# Mutating a helical minibinder against a SHOCT domain-containing protein

The target is a SHOCT domain-containing protein from Thermoprotei, or possibly one domain of it: MSEPNLLSQIESSLKEVSLKYDEITKFFDELEELWSTYVSKGKEFLDACEALKFRILELLAENNGIMSFCDEKIEELNVKMEIGIIDSETYAKQSELFSSTKNKCSEISKELNRILADISSKIAKMKERIEKRPHITDIDELKERAEKLKESYDRGEISEEDYEELKKRITQLVEILSIMA

The starting binder is a 67-residue miniprotein: MSEAERRQLSAFFDELVDALEWFMERGASEEALELVLDEMEIVARYLPGPERRETYRLRERVRRRFQ

A model of the two together, with the target as the first chain:
């Protein structure tokens, strides 16, 4: 075995490259499967968050209704006391009941709003991770339409004047969307 | 999206409506009109106003023309 053959060295290197290529291809496929699973679970998370968000909004509305009812009852008690229908002991006892209920509702609303804010933050973060930005997807759609427009023009299906105007409009919209952050 | 970006897209939508009318007056093909309508639909995705309804109405008008 006298001297290295440059072609033989390149052929041996190609075999080594091919083996590593197979390895990174498998690795890529594994990463694609993991990402697909992550996206699927992320969508399940988003659905659960939206359902809880609706439930929280319902509870806040019910809470506001209870607090308004308490305000109405306290005002009724104020009038009854003023015109002498109830004594001060009855007024104080019944007024405290409605005030205490209203205070409990206020604390519940604070907790619900804290939870709502946290959920909204998590929704935004998950959407940013797993969803393409809509304007990027729309840019890709516009570029595909521009290619189809050119094919139609090349087949003689659209006049040169109409083609130039349509192309101008697509190009303008691509530019507008491309500047958006 | 900023309010300035929204105004720019709203103005571009109005330009597309004018372009659609221009193509119709010229006797442009259904394919050309549908392309303008497709751009209007894309722009309307970003706008909170009635632009989606206007695009729908104009697309129906164009399709009736070619029945």

The site is mostly helical. The target's L142, L149, L166, I170, L173, I176 and L177 provide a hydrophobic surface, bordered by charged residues such as D138, E141, R145, D162, E165 and R169. The binder meets it with its first two helices. All structures and binding outcomes here are computed by a prediction model, not measured.

Each mutant is made from the template, meaning the best design so far, and compared with it. Mutations are always in the binder, and residues numbered above 67 are always the target's.

## 1. Q8N+L9V+F23M

Q8N+L9V+F23M renders the binder far less sticky in the prediction. In the template, Q8 and L9 rest against the target's I176, and F23 covers D162, E165 and L166. The mutant has no reliable placement, so its contacts cannot be read. Two shortened side chains and a lost ring may together leave too little packing along helix 1.

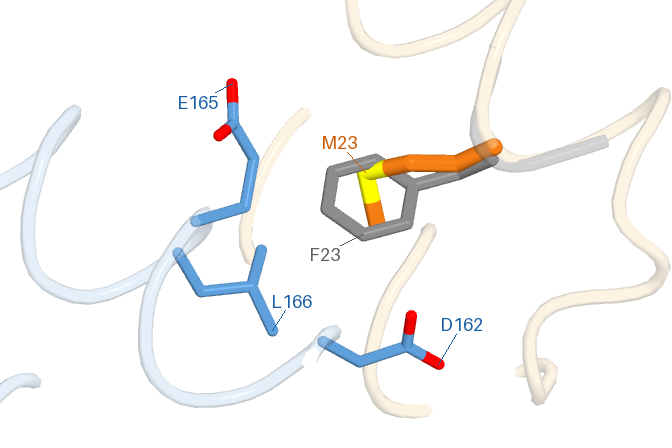
F23M overlaid on the template's pose beside target D162, E165 and L166, with the old side chain gray, the new one orange and target residues blue. Only one of the repeated predictions is pictured each time, with dashes for its possible hydrogen bonds; some don't hold up in repeat predictions, and the text doesn't count them.

## 2. V43F+R45Y

With V43F+R45Y, the binder is predicted to bind much more loosely, and the model cannot dock it convincingly. On helix 2, V43 touches the target's L173, while R45 forms salt bridges with D138 and E141. Phenylalanine may crowd the valine's space, and tyrosine gives up the positive charge; either could be responsible.

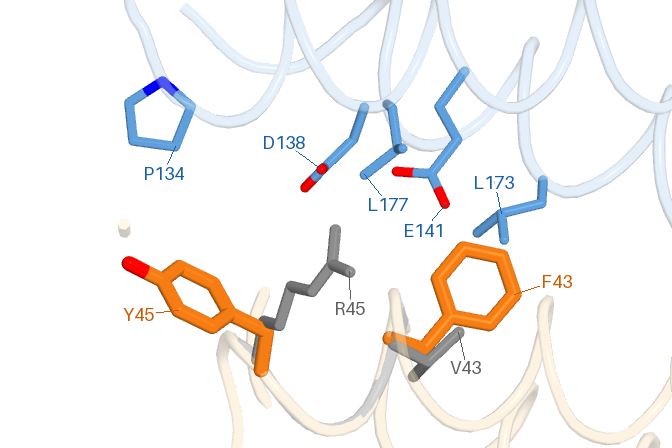
V43F and R45Y overlaid on the template's pose, with target D138, E141 and L173.

## 3. F12Y+A19Y+R26N

Under F12Y+A19Y+R26N, predicted affinity falls sharply, and no dependable complex emerges. The template's F12 nestles among target R169, Q172, L173 and I176, A19 grazes R169, and R26 pairs with E161 and D162. The mutant adds a hydroxyl and a bulky ring while removing a charge, and these effects cannot be separated.

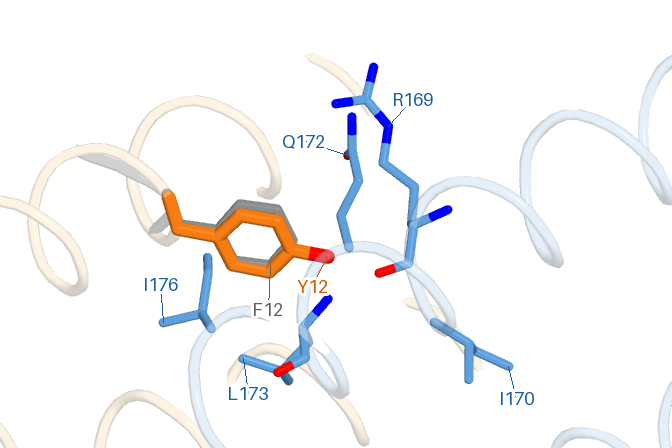
F12Y overlaid on the template's pose, among target R169, Q172, L173 and I176.

## 4. V36I+Y46E

V36I+Y46E makes the modelled binder much less sticky, leaving its position uncertain. V36 only brushes the target's L166, but Y46 lies against H135, D138, L177 and M180, hydrogen bonding to D138 and the H135 backbone. Replacing that ring with a carboxylate beside an aspartate seems the likelier problem.

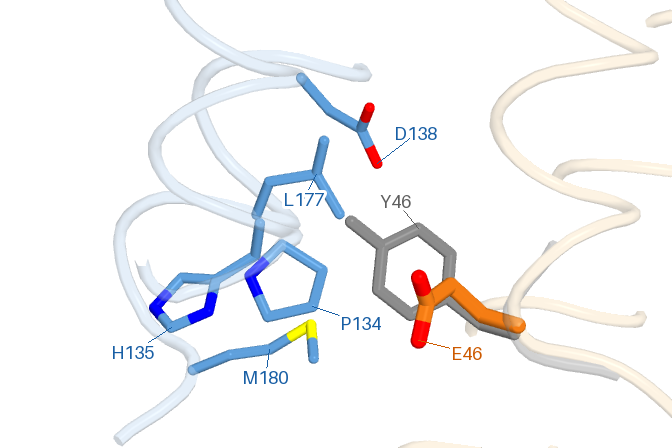
Y46E overlaid on the template's pose, with target H135, D138, L177 and M180.

## 5. E30Q+E31T

The E30Q+E31T mutant is expected to bind about as well as the template. Position 30 makes no lasting contact either way. E31 hydrogen bonds to the target's S152 but sits near the like-charged E157, whereas T31 just reaches I158. Losing a hydrogen bond and relieving a repulsion may roughly cancel. The template is unchanged.

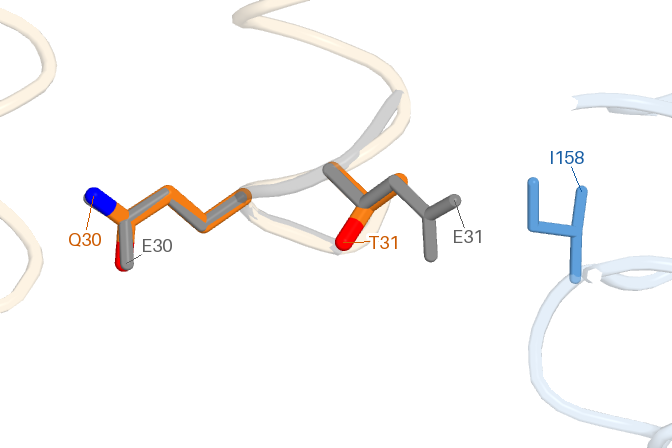
E30Q and E31T near target I158, with the old binder overlaid on the new pose.

## 6. F23R+E31V

Under F23R+E31V, computed affinity drops steeply. R23 makes salt bridges with the target's D162 and E165, and V31 settles against E157 and I158. However, position 23 no longer reaches L166, and the binder's L16, W22 and R26 lose their packing. Despite some gains around helix 2, the new ion pairs apparently cannot pay for a loosened helix 1.

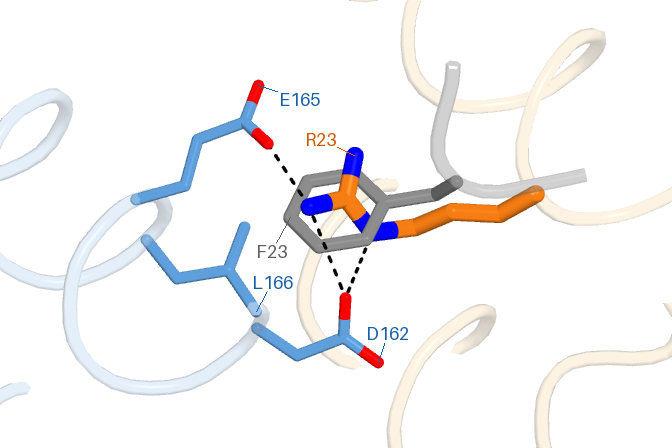
F23R beside target D162, E165 and L166.

## 7. M1L+Q8I+A32K

M1L+Q8I+A32K leaves the binder far less sticky in the model, with no trustworthy arrangement. In the template, M1 touches the target's M180, Q8 touches I176, and A32 skims L166. A long, charged lysine may fit poorly there, although the other two mutations could also contribute.

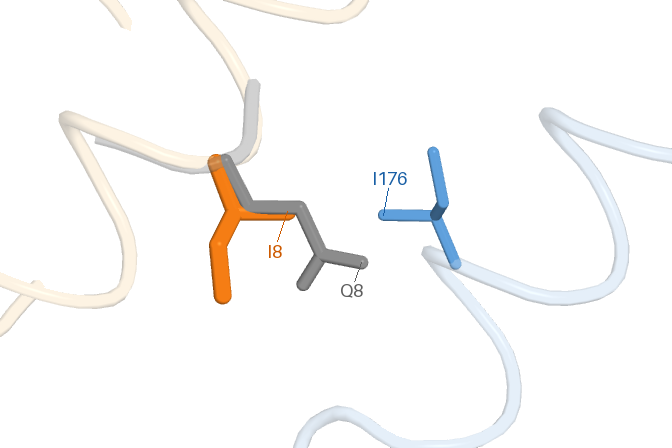
Q8I overlaid on the template's pose, next to target I176.

## 8. W22E+E31T+Y46F

With W22E+E31T+Y46F, predicted binding matches the template's, so nothing is carried forward. E22 trades tryptophan's packing against the target's E165 for a nearby like charge, and T31 lies against E157 and I158. F46 loses the tyrosine's hydrogen bonds, but keeps D138 and L177 and reaches K132, R133 and P134. The hydroxyl appears dispensable when the ring remains.

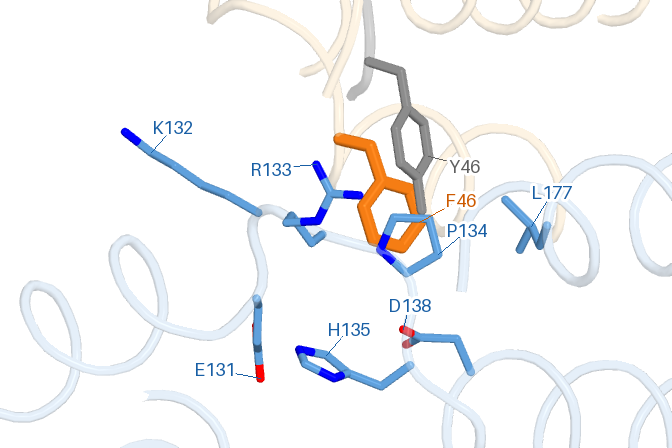
Y46F with target K132, R133, P134, D138 and L177.

## 9. E5I+L9I+Y46N

Under E5I+L9I+Y46N, predicted affinity goes down heavily, and the binding mode is unresolved. The template's E5 and L9 contact target M180 and I176, respectively. Asparagine cannot cover the surface that Y46 does, which fits a need for the ring, but the two isoleucines confound that reading.

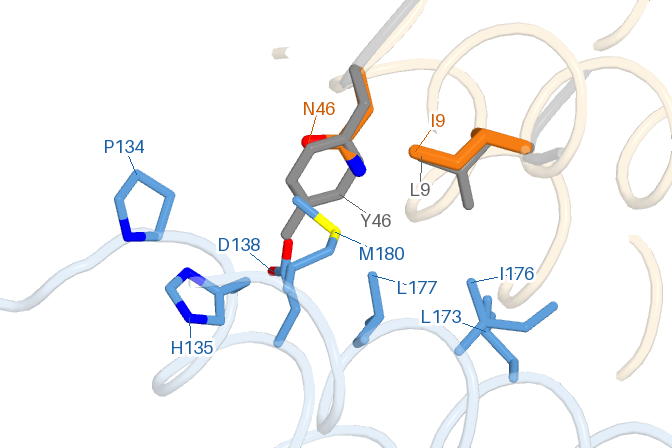
L9I and Y46N overlaid on the template's pose, with target H135, D138, I176 and L177.

## 10. M1H+F12Y

M1H+F12Y renders the binder much less sticky by prediction, without a credible docking. M1 is a terminal residue touching the target's M180, while F12 sits centrally against L173 and I176. Both mutants carrying F12Y fare badly, suggesting that this spot dislikes a hydroxyl, though neither isolates it.

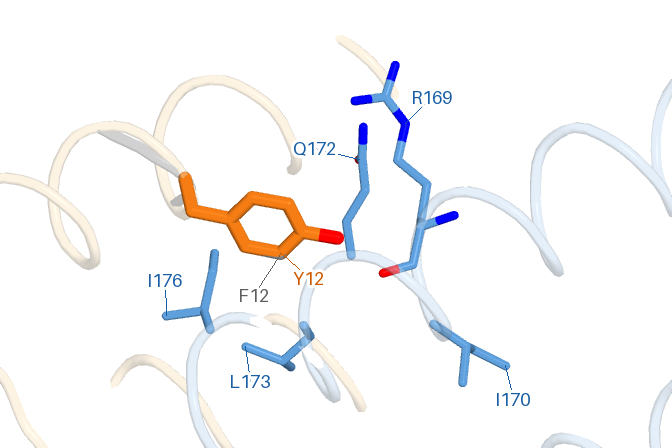
F12Y overlaid on the template's pose, with target R169, I170, L173 and I176.

## 11. E39Q+R45T+Y46D

The E39Q+R45T+Y46D mutant is modelled as binding far more loosely and cannot be placed reliably. E39 lies against the target's R169 and I170, with a hydrogen bond to the I170 backbone. Glutamine preserves its size, but the other mutations remove R45's salt bridges and put an acid near D138. That patch plausibly turns repulsive.

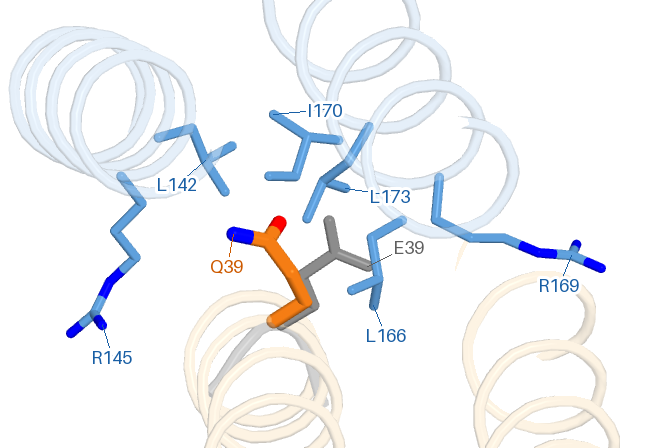
E39Q overlaid on the template's pose, with target L166, R169, I170 and L173.

## 12. M1V+F23R

Under M1V+F23R, expected affinity falls a long way, and the pose is too uncertain to interpret. M1V shortens the side chain at the target's M180, and F23R again replaces the ring over L166 with a charge. The echo of mutant 6 points to arginine being a poor fit.

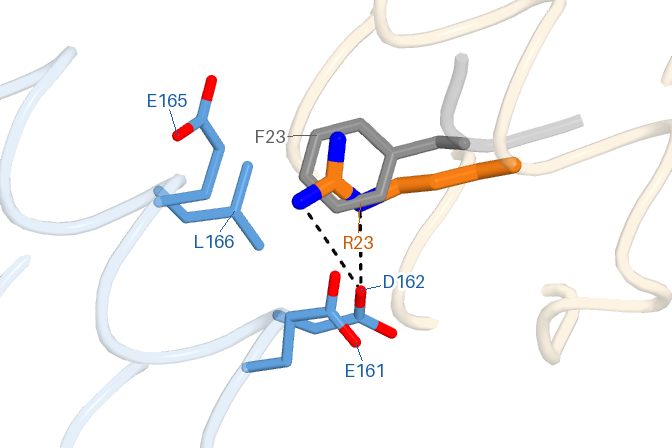
F23R with target E161, D162, E165 and L166.

## 13. M1P+L35Y+Y46F

M1P+L35Y+Y46F makes the binder stickier in the prediction and becomes the template. L35 touches only the target's L166, whereas Y35 also reaches R145, K148, L149 and I158, and hydrogen bonds to S152 and the backbones of K148 and L149. P1 moves to K132, F46 sits as in mutant 8, and the binder's E5 gains a salt bridge with R133. Y35, combining a broad ring with a well-partnered hydroxyl, is the likeliest source of the gain, but is not tested alone.

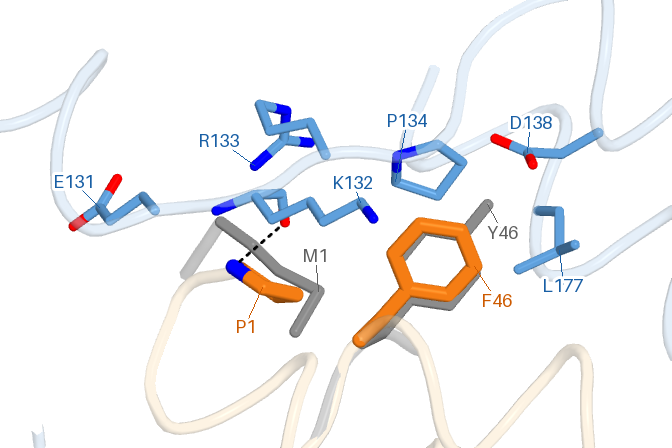
M1P and Y46F near target K132, R133, P134 and D138, with the old binder overlaid on the new pose.

## 14. Q8M+W22Y+A32D

With Q8M+W22Y+A32D, the binder is predicted to bind far more loosely than the new template, and it finds no convincing position. The template's Q8 contacts target I176, W22 contacts E165, and A32 lightly touches I158 and L166. As in mutant 7, a charge at position 32 faces hydrophobic neighbors, a possible but unproven cause.

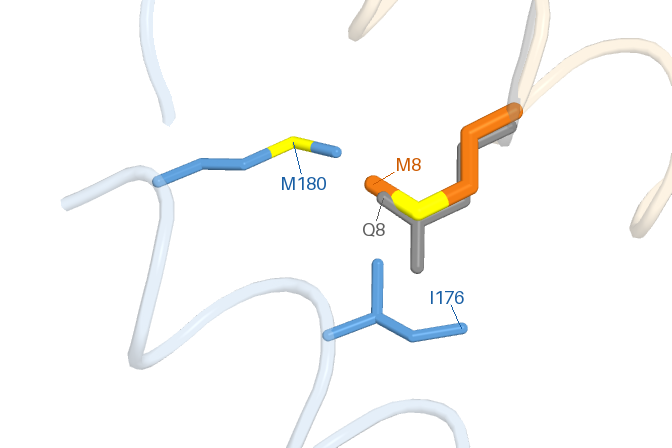
Q8M overlaid on the template's pose, near target I176 and M180.

## 15. R6E+Y35Q+F46I

Under R6E+Y35Q+F46I, modelled affinity drops markedly. R6E removes a like charge near the target's K43 without making a steady contact. Q35 keeps only L149 and none of the tyrosine's hydrogen bonds, while I46 keeps only P134. The binder's E39 also loses its hydrogen bond to I170. Stripping both rings from helix 2 probably outweighs any electrostatic relief.

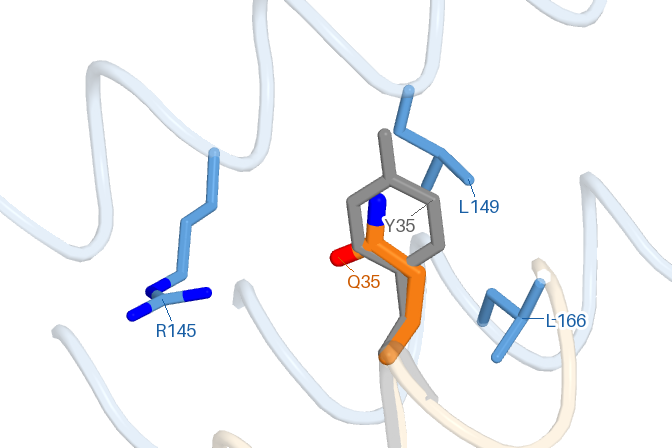
Y35Q with target R145, L149 and L166, with the old binder overlaid on the new pose.

## 16. E31T+E39L

E31T+E39L renders the binder stickier by prediction, and both mutations join the template. T31 rests on the target's I158, giving up glutamate's hydrogen bond to S152 and salt bridge with R155 but escaping E157's charge. L39 retains R169 and I170, though it loses L173 and the backbone hydrogen bond. Leucine should avoid the cost of burying a carboxylate on this hydrophobic surface. Earlier mutants with E31T are level with their template, which hints at E39L without isolating it.

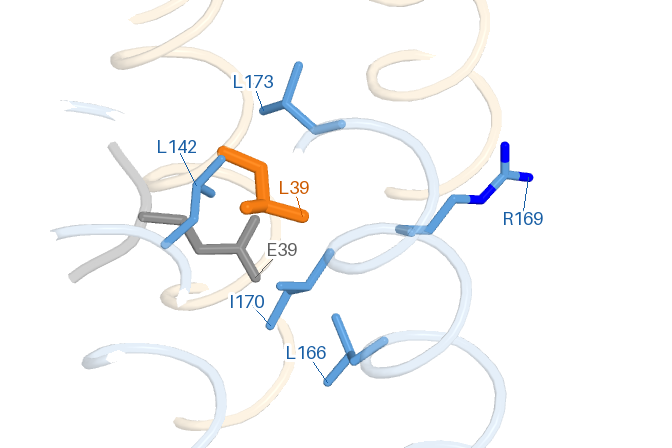
E39L among target L166, R169, I170 and L173.

## 17. F23M+E51S

The F23M+E51S mutant is expected to bind just like the template, which stays. M23 keeps the target's D162 but loses E165 and L166, while the binder's A32 and V36 pick up D162 and L166, perhaps compensating. Position 51, on helix 3, has no persistent contact before or after. Methionine thus seems tolerable at 23, shifting suspicion in mutant 1 toward Q8N and L9V, albeit on a different template.

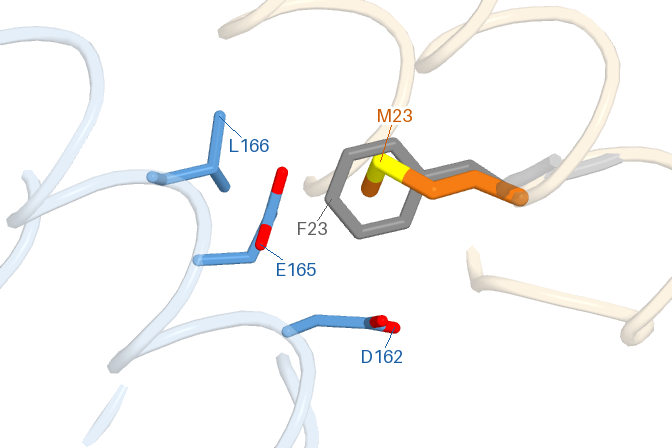
F23M beside target D162, E165 and L166.

## 18. W22R+L39M

Under W22R+L39M, predicted affinity holds steady, and neither mutation is kept. R22 exchanges packing on the target's E165 for a salt bridge, but also approaches the positive R169. M39 retains R169 and I170 and adds L173. Both positions seem to allow some latitude.

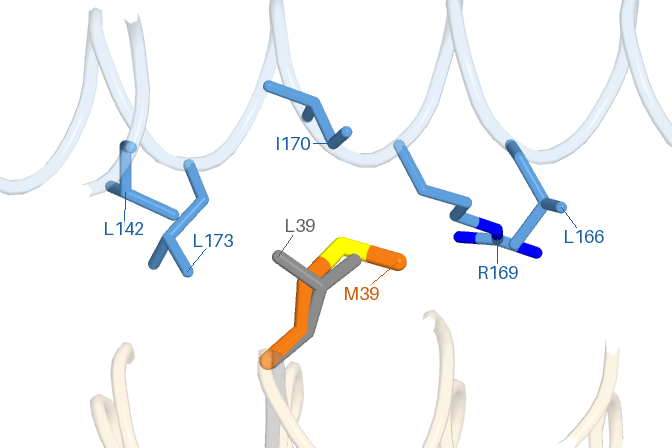
L39M among target L166, R169, I170 and L173, with the old binder overlaid on the new pose.

## What the target wants

The best design is mutant 16, carrying M1P+E31T+L35Y+E39L+Y46F. It has a confidently modelled interface and is predicted to bind far better than the start.

Its sequence is: PSEAERRQLSAFFDELVDALEWFMERGASETALEYVLDLMEIVARFLPGPERRETYRLRERVRRRFQ

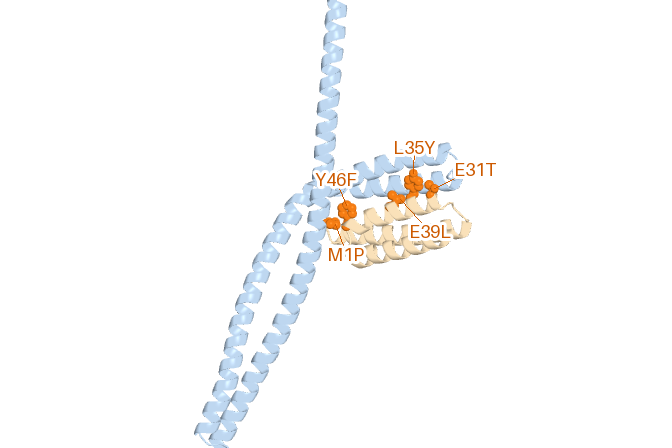
The final complex, with the target pale blue, the binder pale orange and side chains that differ from the start as orange spheres.

The predictions favor a hydrophobic center flanked by rings, though every mutant combines mutations and so individual assignments are inferences. On binder helix 2, they favor tyrosine at 35, reaching the target's L149 and S152; leucine or methionine at 39, against I170; and an aromatic ring at 46, by D138 and L177. The binder's I42 and V43 complete the cover of target L173. On helix 1, they favor phenylalanine at 12 and phenylalanine or methionine at 23, with Q8 and L9 best left beside target I176.

Around the edge, the best design keeps complementary charges: binder E15 with target R169, R26 with E161 and D162, D38 with R145, R45 with D138 and E141, and R52 with D47. Binder positions 22, 30 and 51 look permissive, and 31 accepts threonine.

The changes to avoid, on these predictions, are tyrosine at 12, arginine at 23, a charge at 32, loss of R45, and nonaromatic replacements for the rings at 35 and 46.